# Fitting a minibinder to a cyanobacterial nucleotidyltransferase

The binder covers a patch of a nucleotidyltransferase from Cyanophyceae where a loop runs into a helix beside a strand. This surface offers hydrophobic side chains, exposed backbone and acidic groups.

Target sequence: MIGIHKTPSLTADTILESLREMFPQIQKQYQISTLGILGSYVRGEATEASDIDLLIEFQPDIRFGLIAYCQLENYLSEKLGKQVDLVTKDGLKPDVGENILKEVVYL

Starting binder, 81 residues: QDEYFYYLRMLKKKIKELMELIKEFVKSRVKSDFSEEVYKKILEAIDDYFLIPDLSEEDMQKFLEKLDKMIEIFKKLIKKQ

The predicted pose of the binder on its target:
């Protein structure tokens, strides 16, 4: 029984494990191709005040609205128990995006 | 890139404000057993006007203007209760 629950420290690995459990459903519902973690959790710099930074990429030719985007962000924040800051790959500028993409850890 | 993230944060904040206003409006006008369904349908209908591939800085500013107008409309509709 997994009901004995020590609250583990949030790490990139524990976040990824939680996301892997959720991914089949959210992939189908939101038609996303990739999901990854970046930022302070990947760099080992996260504090209790840190947001969870996630990178999302949608399937080709999929149009996705800002309301659905915010609903997904809220859902992930609720499930992970911390504020999620959801970033799209398509919104990254080439020079800055190249550096950010180097640190991403994908599911 | 800082400007992109700044505008994206502003858009998300205003979208979440609009979602709460729509939720409040629907709850005030629609019976409780139907309010969630009506709320979801309104969000789906509105979302067609805010599709993500149009998130250049100029497009984000246009979306902010649309959001401000919609927020004001729903604030007025709620006050007319």
């Amino acid at each position: 029984m997994i009901g004995i629950h020590k609250t583990p420290s949030l790490t990139a690995d524990t976040i990824l494990e939680s996301l892997r459990e959720m991914f089949p459903q959210i992939q189908k519902q939101y038609q996303i191709s990739t999901l990854g973690i970046l930022g302070s959790y990947v760099r080992g710099e996260a504090t209790e005040a840190s947001d969870i930074d996630l990178l999302i990429e949608f399937q080709p030719d999929i149009r996705f609205g800002l309301i659905a985007y915010c609903q997904l962000e809220n859902y992930l924040s609720e499930k992970l128990g911390k504020q999620v800051d959801l970033v799209t790959k398509d919104g990254l500028k080439p020079d800055v995006g190249e550096n950010i993409l180097k640190e991403v850890v994908y599911l | 890139q800082d400007e992109y993230f700044y505008y994206l944060r502003m858009l998300k904040k205003k979208i979440k404000e609009l979602m709460e206003l729509i939720k409040e409006f629907v709850k005030s006008r629609v019976k409780s057993d139907f309010s969630e369904e009506v709320y979801k349908k309104i969000l789906e209908a509105i979302d067609d006007y805010f599709l993500i591939p149009d998130l250049s800085e100029e497009d984000m500013q246009k979306f902010l203007e649309k959001l401000d107008k919609m927020i004001e409309i729903f604030k007025k509709l709620i006050k007319k209760q």

All structures and effects here are computed rather than measured, and real binding may differ. Each round alters the current lead, the best design so far. Substituted residues are always the binder's.

## The first helix and the binding loop

Round 1. Binder Lys12 forms salt bridges with target Glu73 and Asp85, and binder Phe50 rests on target Leu66. How does the variant with tryptophan in place of Lys12 and glutamine in place of Phe50 compare with the starting design?

Result: It is predicted to bind far more weakly. No reliable pose emerges; lost charge pairing and lost hydrophobic contact could both contribute.

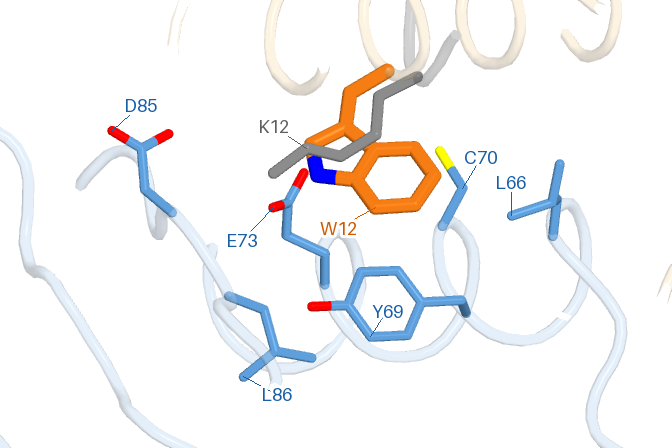
Tryptophan (orange) in place of Lys12 (gray), with target Glu73 and Asp85 (blue). Throughout, dashed lines are the polar contacts of just the one model drawn; the text goes by what most predictions agree on, which may be fewer bonds.

Round 2. Lys12 also lies against target Tyr69 and Cys70, while binder Asp54 has no steady partner. Is there reason to worry about glutamate in place of both Lys12 and Asp54?

Result: Yes, binding is predicted to worsen. Glu12 still touches those residues but brings negative charge near target Glu73, probably turning attraction into repulsion.

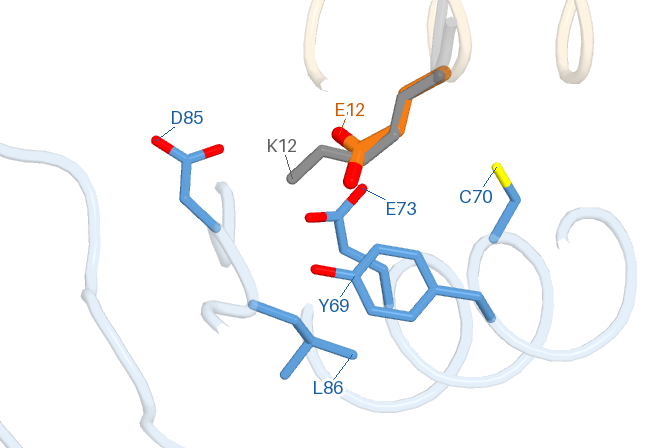
Glutamate in place of Lys12, with target Glu73 and Asp85.

Round 3. Binder Leu8 grazes target Tyr69 and Leu86; binder Pro53 makes no lasting contact. Is it neutral to put aspartate in place of Leu8 and valine in place of Pro53?

Result: No, it is predicted to be beneficial, and this becomes the current lead. Asp8 touches the target only lightly, while Val53 reaches target Ile62. That hydrophobic contact may explain the gain, though neither substitution is tested alone.

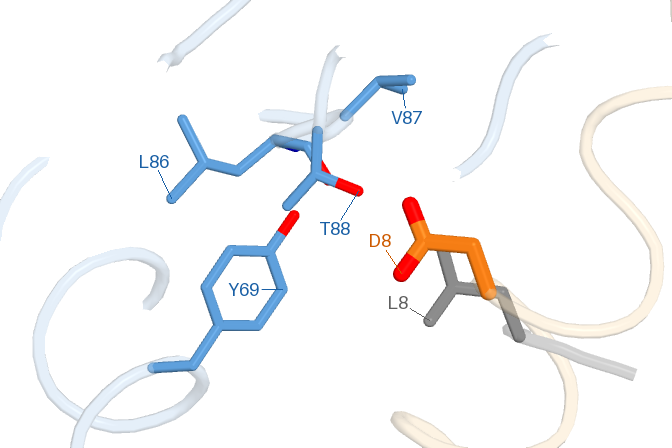
Aspartate in place of Leu8, with target Tyr69, Leu86 and Thr88.

Round 4. Binder Lys16 pairs with target Glu73 and hydrogen-bonds to Asn74; binder Leu51 leans on target Arg63 and Phe64. How does binding compare with methionine in place of Lys16 and isoleucine in place of Leu51?

Result: It is expected to be weaker than the current lead's. Ile51 keeps the same partners, so the polar bonds missing from Met16 are the likelier cause.

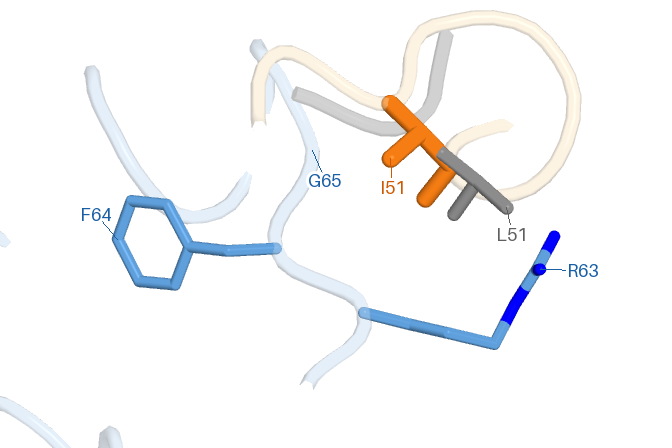
Isoleucine in place of Leu51, with target Arg63 and Phe64.

## Along the target helix

Round 5. Binder Lys12 bridges the target's acidic pair, and binder Asp47 hydrogen-bonds to the target backbone from Gly65 to Ala68. Should methionine in place of Lys12 and lysine in place of Asp47 cause concern?

Result: Yes, predicted binding worsens greatly, with no dependable pose. Methionine cannot form salt bridges, and lysine probably suits the partly positive start of a helix poorly.

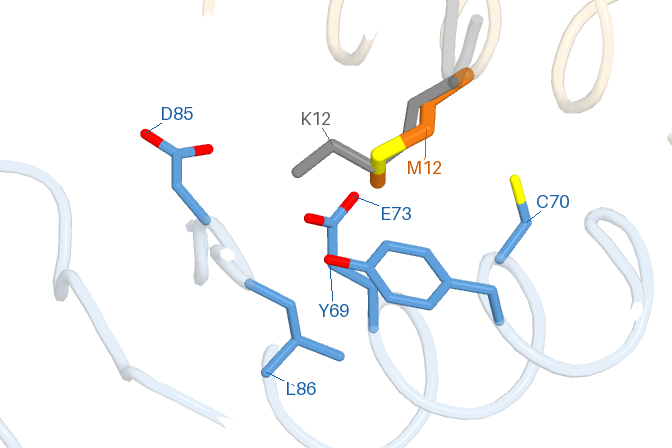
Methionine in place of Lys12, with target Glu73 and Asp85.

Round 6. Binder Lys12 and Lys16 both pair with target Glu73. Are isoleucine in place of Lys12 and phenylalanine in place of Lys16 neutral together?

Result: No, they are predicted to be detrimental. Both touch target Cys70, but the binder shifts. Hydrophobic contact apparently cannot make up for the salt bridges.

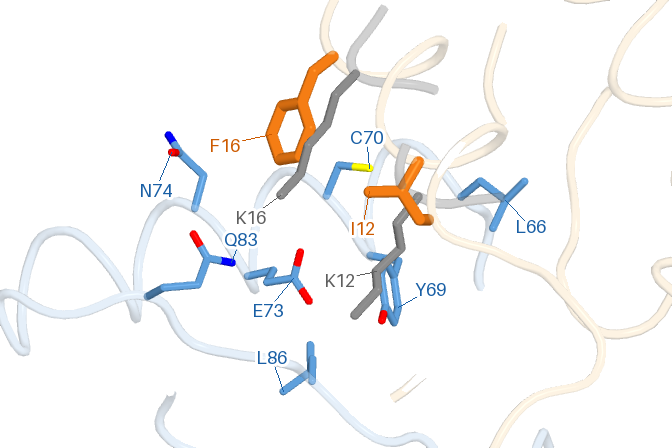
Isoleucine in place of Lys12 and phenylalanine in place of Lys16, with target Cys70 and Glu73.

Round 7. Binder Lys16 meets target Cys70, Glu73 and Asn74, while binder Asp47 caps the start of the target helix. How does the design fare with arginine in place of Lys16 and asparagine in place of Asp47?

Result: It is predicted to bind more tightly and becomes the current lead. Arg16 keeps lysine's partners and adds a hydrogen bond to the target's Cys70 backbone. Asn47 still caps target Leu66 to Ala68, suggesting that capping needs no charge. Either substitution could supply the gain.

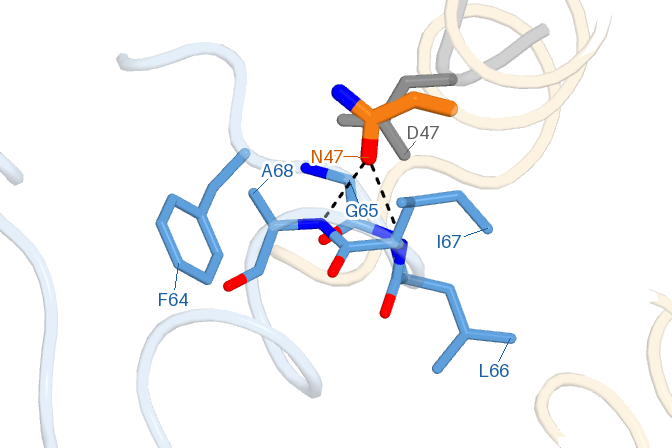
Asparagine in place of Asp47, with target Gly65 to Ala68.

Round 8. Binder Asn47 provides that cap, and binder Val53 touches target Phe58 and Ile62. Are alanine in place of Asn47 and proline in place of Val53 grounds for worry?

Result: Yes, modelled binding falls sharply. Ala47 merely brushes target Ile67, and Pro53 loses contact. Both losses plausibly matter.

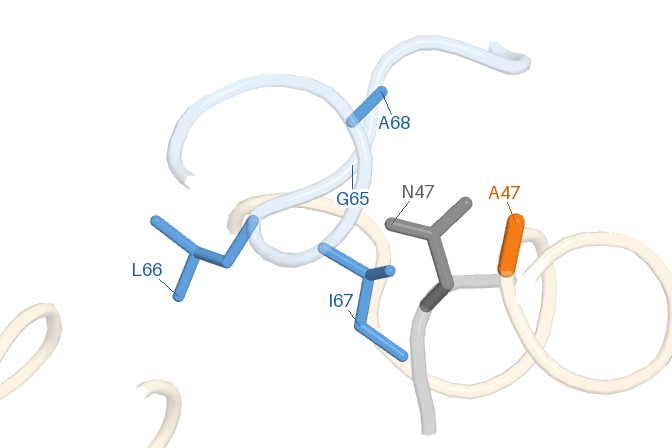
Alanine in place of Asn47, with target Gly65 to Ala68.

## The rim and the center

Round 9. Binder Tyr7 skims target Gly91, and binder Glu57 skims target Pro94. Is binding indifferent to phenylalanine in place of Tyr7 and asparagine in place of Glu57?

Result: No, the pair is predicted to be harmful. Neither new residue holds a contact. Binder Phe5 and Asp8 lose some interactions, but the local contacts do not explain why.

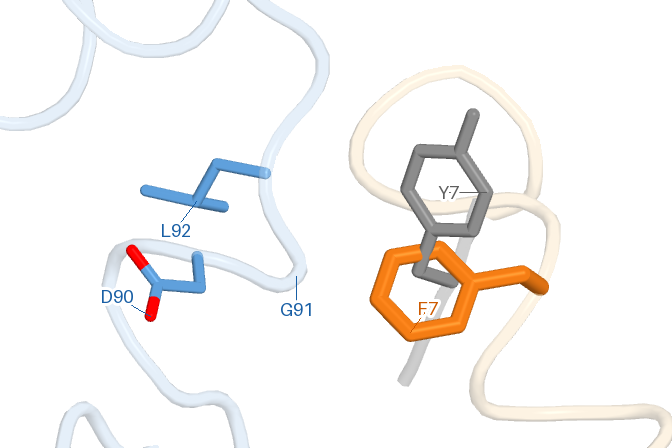
Phenylalanine in place of Tyr7, with target Asp90, Gly91 and Leu92.

Round 10. Binder Lys12 engages target Glu73 and Asp85, and binder Asn47 caps the target helix. How does binding respond to asparagine in place of Lys12 and tyrosine in place of Asn47?

Result: It is computed to be far weaker, and the pose is uncertain. Asparagine lacks lysine's reach and charge, and tyrosine is probably too bulky for the cap.

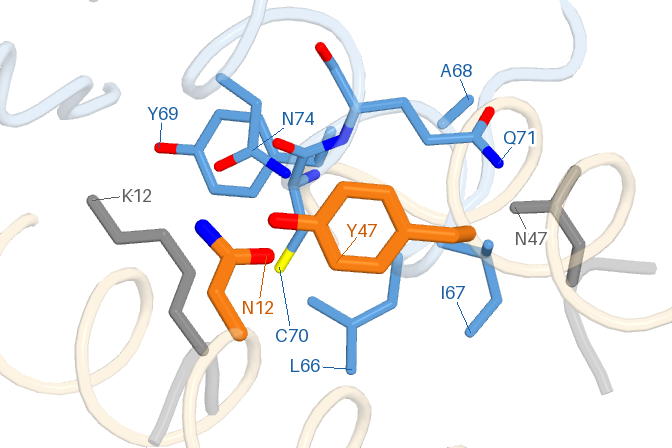
Asparagine in place of Lys12 and tyrosine in place of Asn47, overlaid on the earlier pose beside target Leu66 to Cys70.

Round 11. Binder Arg16 pairs with target Glu73; binder Ile46 rests against target Ile67. Should glutamine in place of both Arg16 and Ile46 be a concern?

Result: Yes, binding is expected to suffer badly. No convincing pose forms, perhaps because a positive charge and a hydrophobic side chain disappear together.

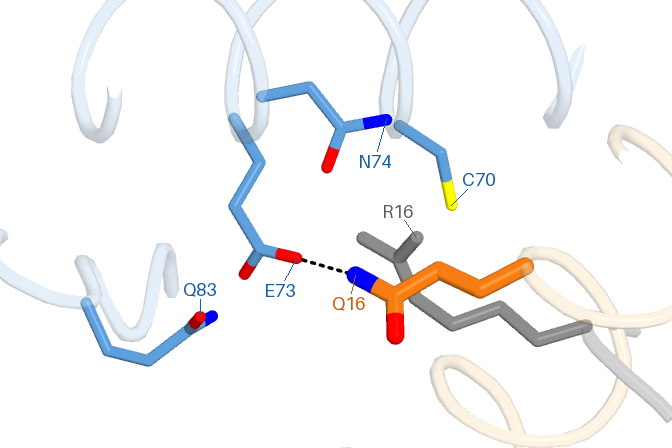
Glutamine in place of Arg16, with target Cys70, Glu73 and Asn74.

## Around target Leu66 and Tyr69

Round 12. Binder Ile15 touches target Leu66 and Ile67, and the backbone of binder Leu55 hydrogen-bonds to target Asp90. Are alanine in place of Ile15 and isoleucine in place of Leu55 neutral?

Result: No, they are predicted to help, and both enter the current lead. Ala15 retains target Leu66, Ile55 adds packing against target Asp90, and binder Met19 reaches target Cys70. The smaller alanine may let its neighbors settle closer, though its effect is not isolated.

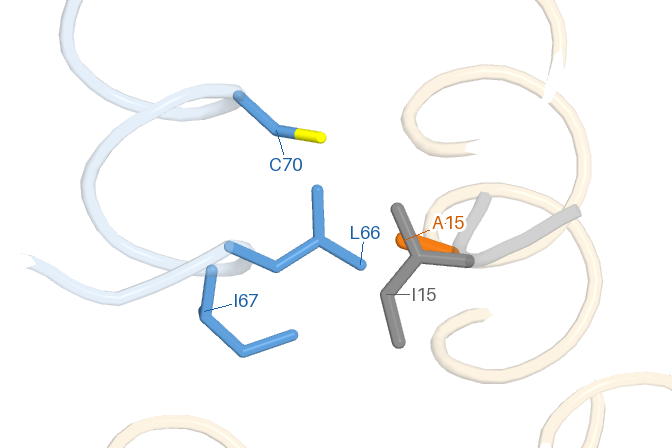
Alanine in place of Ile15, with target Leu66, Ile67 and Cys70.

Round 13. Binder Asp8 now hydrogen-bonds to target Tyr69 and Thr88; binder Leu11 contacts target Leu66. How does the variant with threonine in place of Asp8 and tyrosine in place of Leu11 compare?

Result: It is predicted to bind more weakly. Thr8 trades those bonds for one to the target's Gly91 backbone, and Tyr11 spans target Leu66 and Tyr69. The larger ring may unsettle nearby packing.

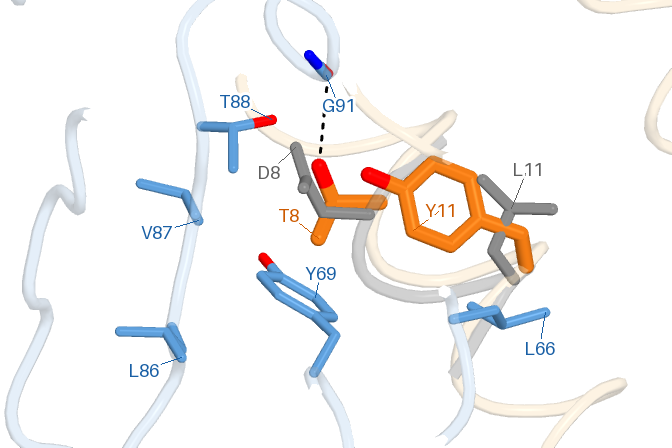
Threonine in place of Asp8 and tyrosine in place of Leu11, with target Leu66, Tyr69 and Thr88.

Round 14. Binder Leu51 touches target Arg63, and binder Ile52 bonds backbone to backbone with target Phe64. Is there cause for worry in histidine in place of Leu51 and valine in place of Ile52?

Result: No, predicted binding is about the same, and the current lead stays. Both keep their partners, probably because valine preserves the backbone pairing and hydrophobic character.

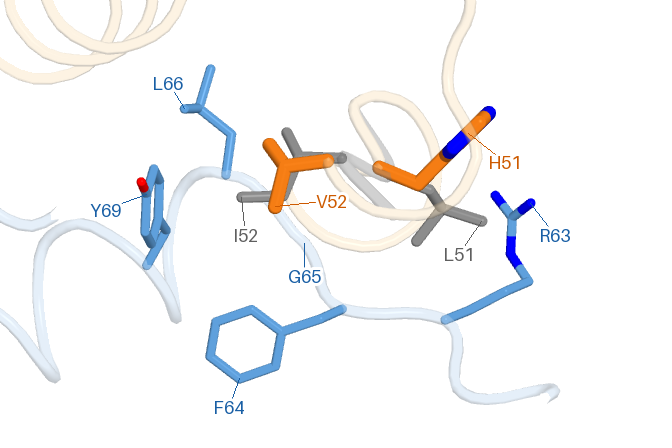
Histidine in place of Leu51 and valine in place of Ile52, with target Arg63 and Phe64.

Round 15. Binder Gln1 now lacks a steady partner, and binder Leu51 touches target Arg63. Are serine in place of Gln1 and isoleucine in place of Leu51 neutral?

Result: Yes, they are predicted to be roughly neutral, and neither is kept. Ser1 grazes target Asp53, and Ile51 adds target Phe64. This tolerance further implicates Met16 in round 4.

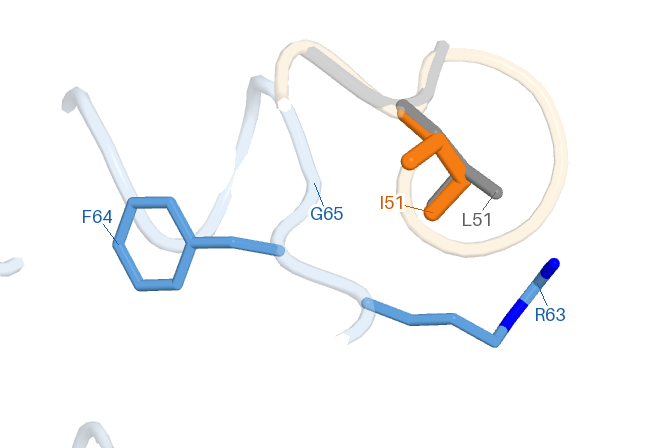
Isoleucine in place of Leu51, with target Arg63, Phe64 and Gly65.

Round 16. Binder Asp8 bonds to target Tyr69 and Thr88, and binder Ala15 meets target Leu66. How does binding compare with methionine in place of Asp8 and glycine in place of Ala15?

Result: It is predicted to be about equal, so the current lead stands. Met8 lies against target Tyr69, and Gly15 scarcely reaches the target. Asp8's bonds seem replaceable, perhaps offset by renewed contacts from binder Gln1.

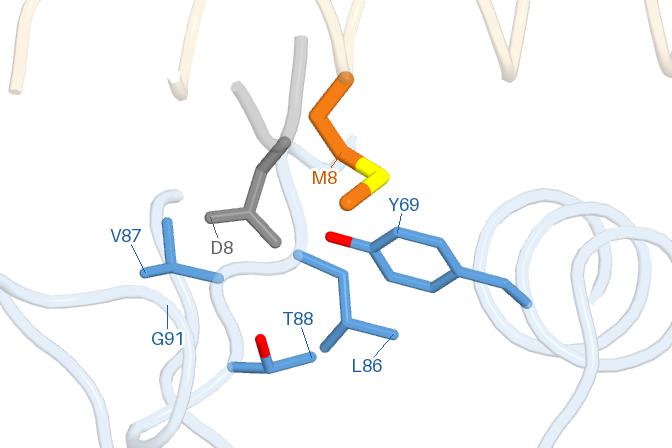
Methionine in place of Asp8, with target Tyr69 and Thr88.

## The whole interface

The best design comes from round 12 and is predicted to bind far better than the start, with a confidently modelled interface. It carries Asp8, Ala15, Arg16, Asn47, Val53 and Ile55.

Final binder: QDEYFYYDRMLKKKARELMELIKEFVKSRVKSDFSEEVYKKILEAINDYFLIVDISEEDMQKFLEKLDKMIEIFKKLIKKQ

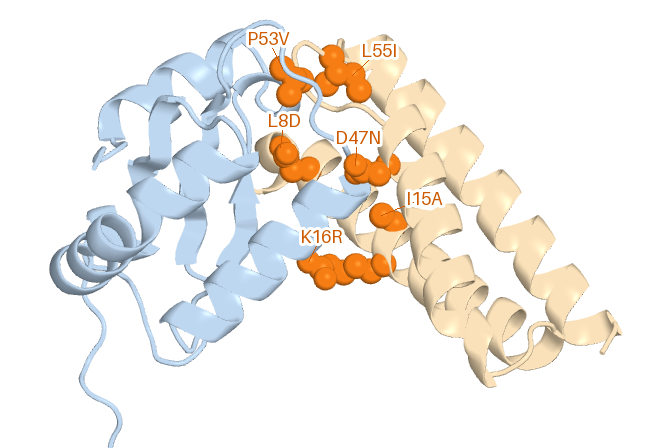
The final complex, with the target pale blue, the binder pale orange and the substituted side chains as orange spheres.

The predictions favor long, positive side chains at binder positions 12 and 16, facing target Glu73 and, for position 12, Asp85. They favor a compact hydrogen-bond acceptor, asparagine or aspartate, at position 47 to cap the target helix. Hydrophobic binder residues at 11, 46, 50 and 52 cover target Leu66 and Ile67, while binder Val53 extends the contact along the target loop. Position 15 can be small, and positions 8 and 51 tolerate some variety.

Because substitutions come in pairs, these individual roles remain inferences. The predictions argue against acidic or uncharged residues at 12, uncharged residues at 16, and side chains at 47 that cannot make the cap.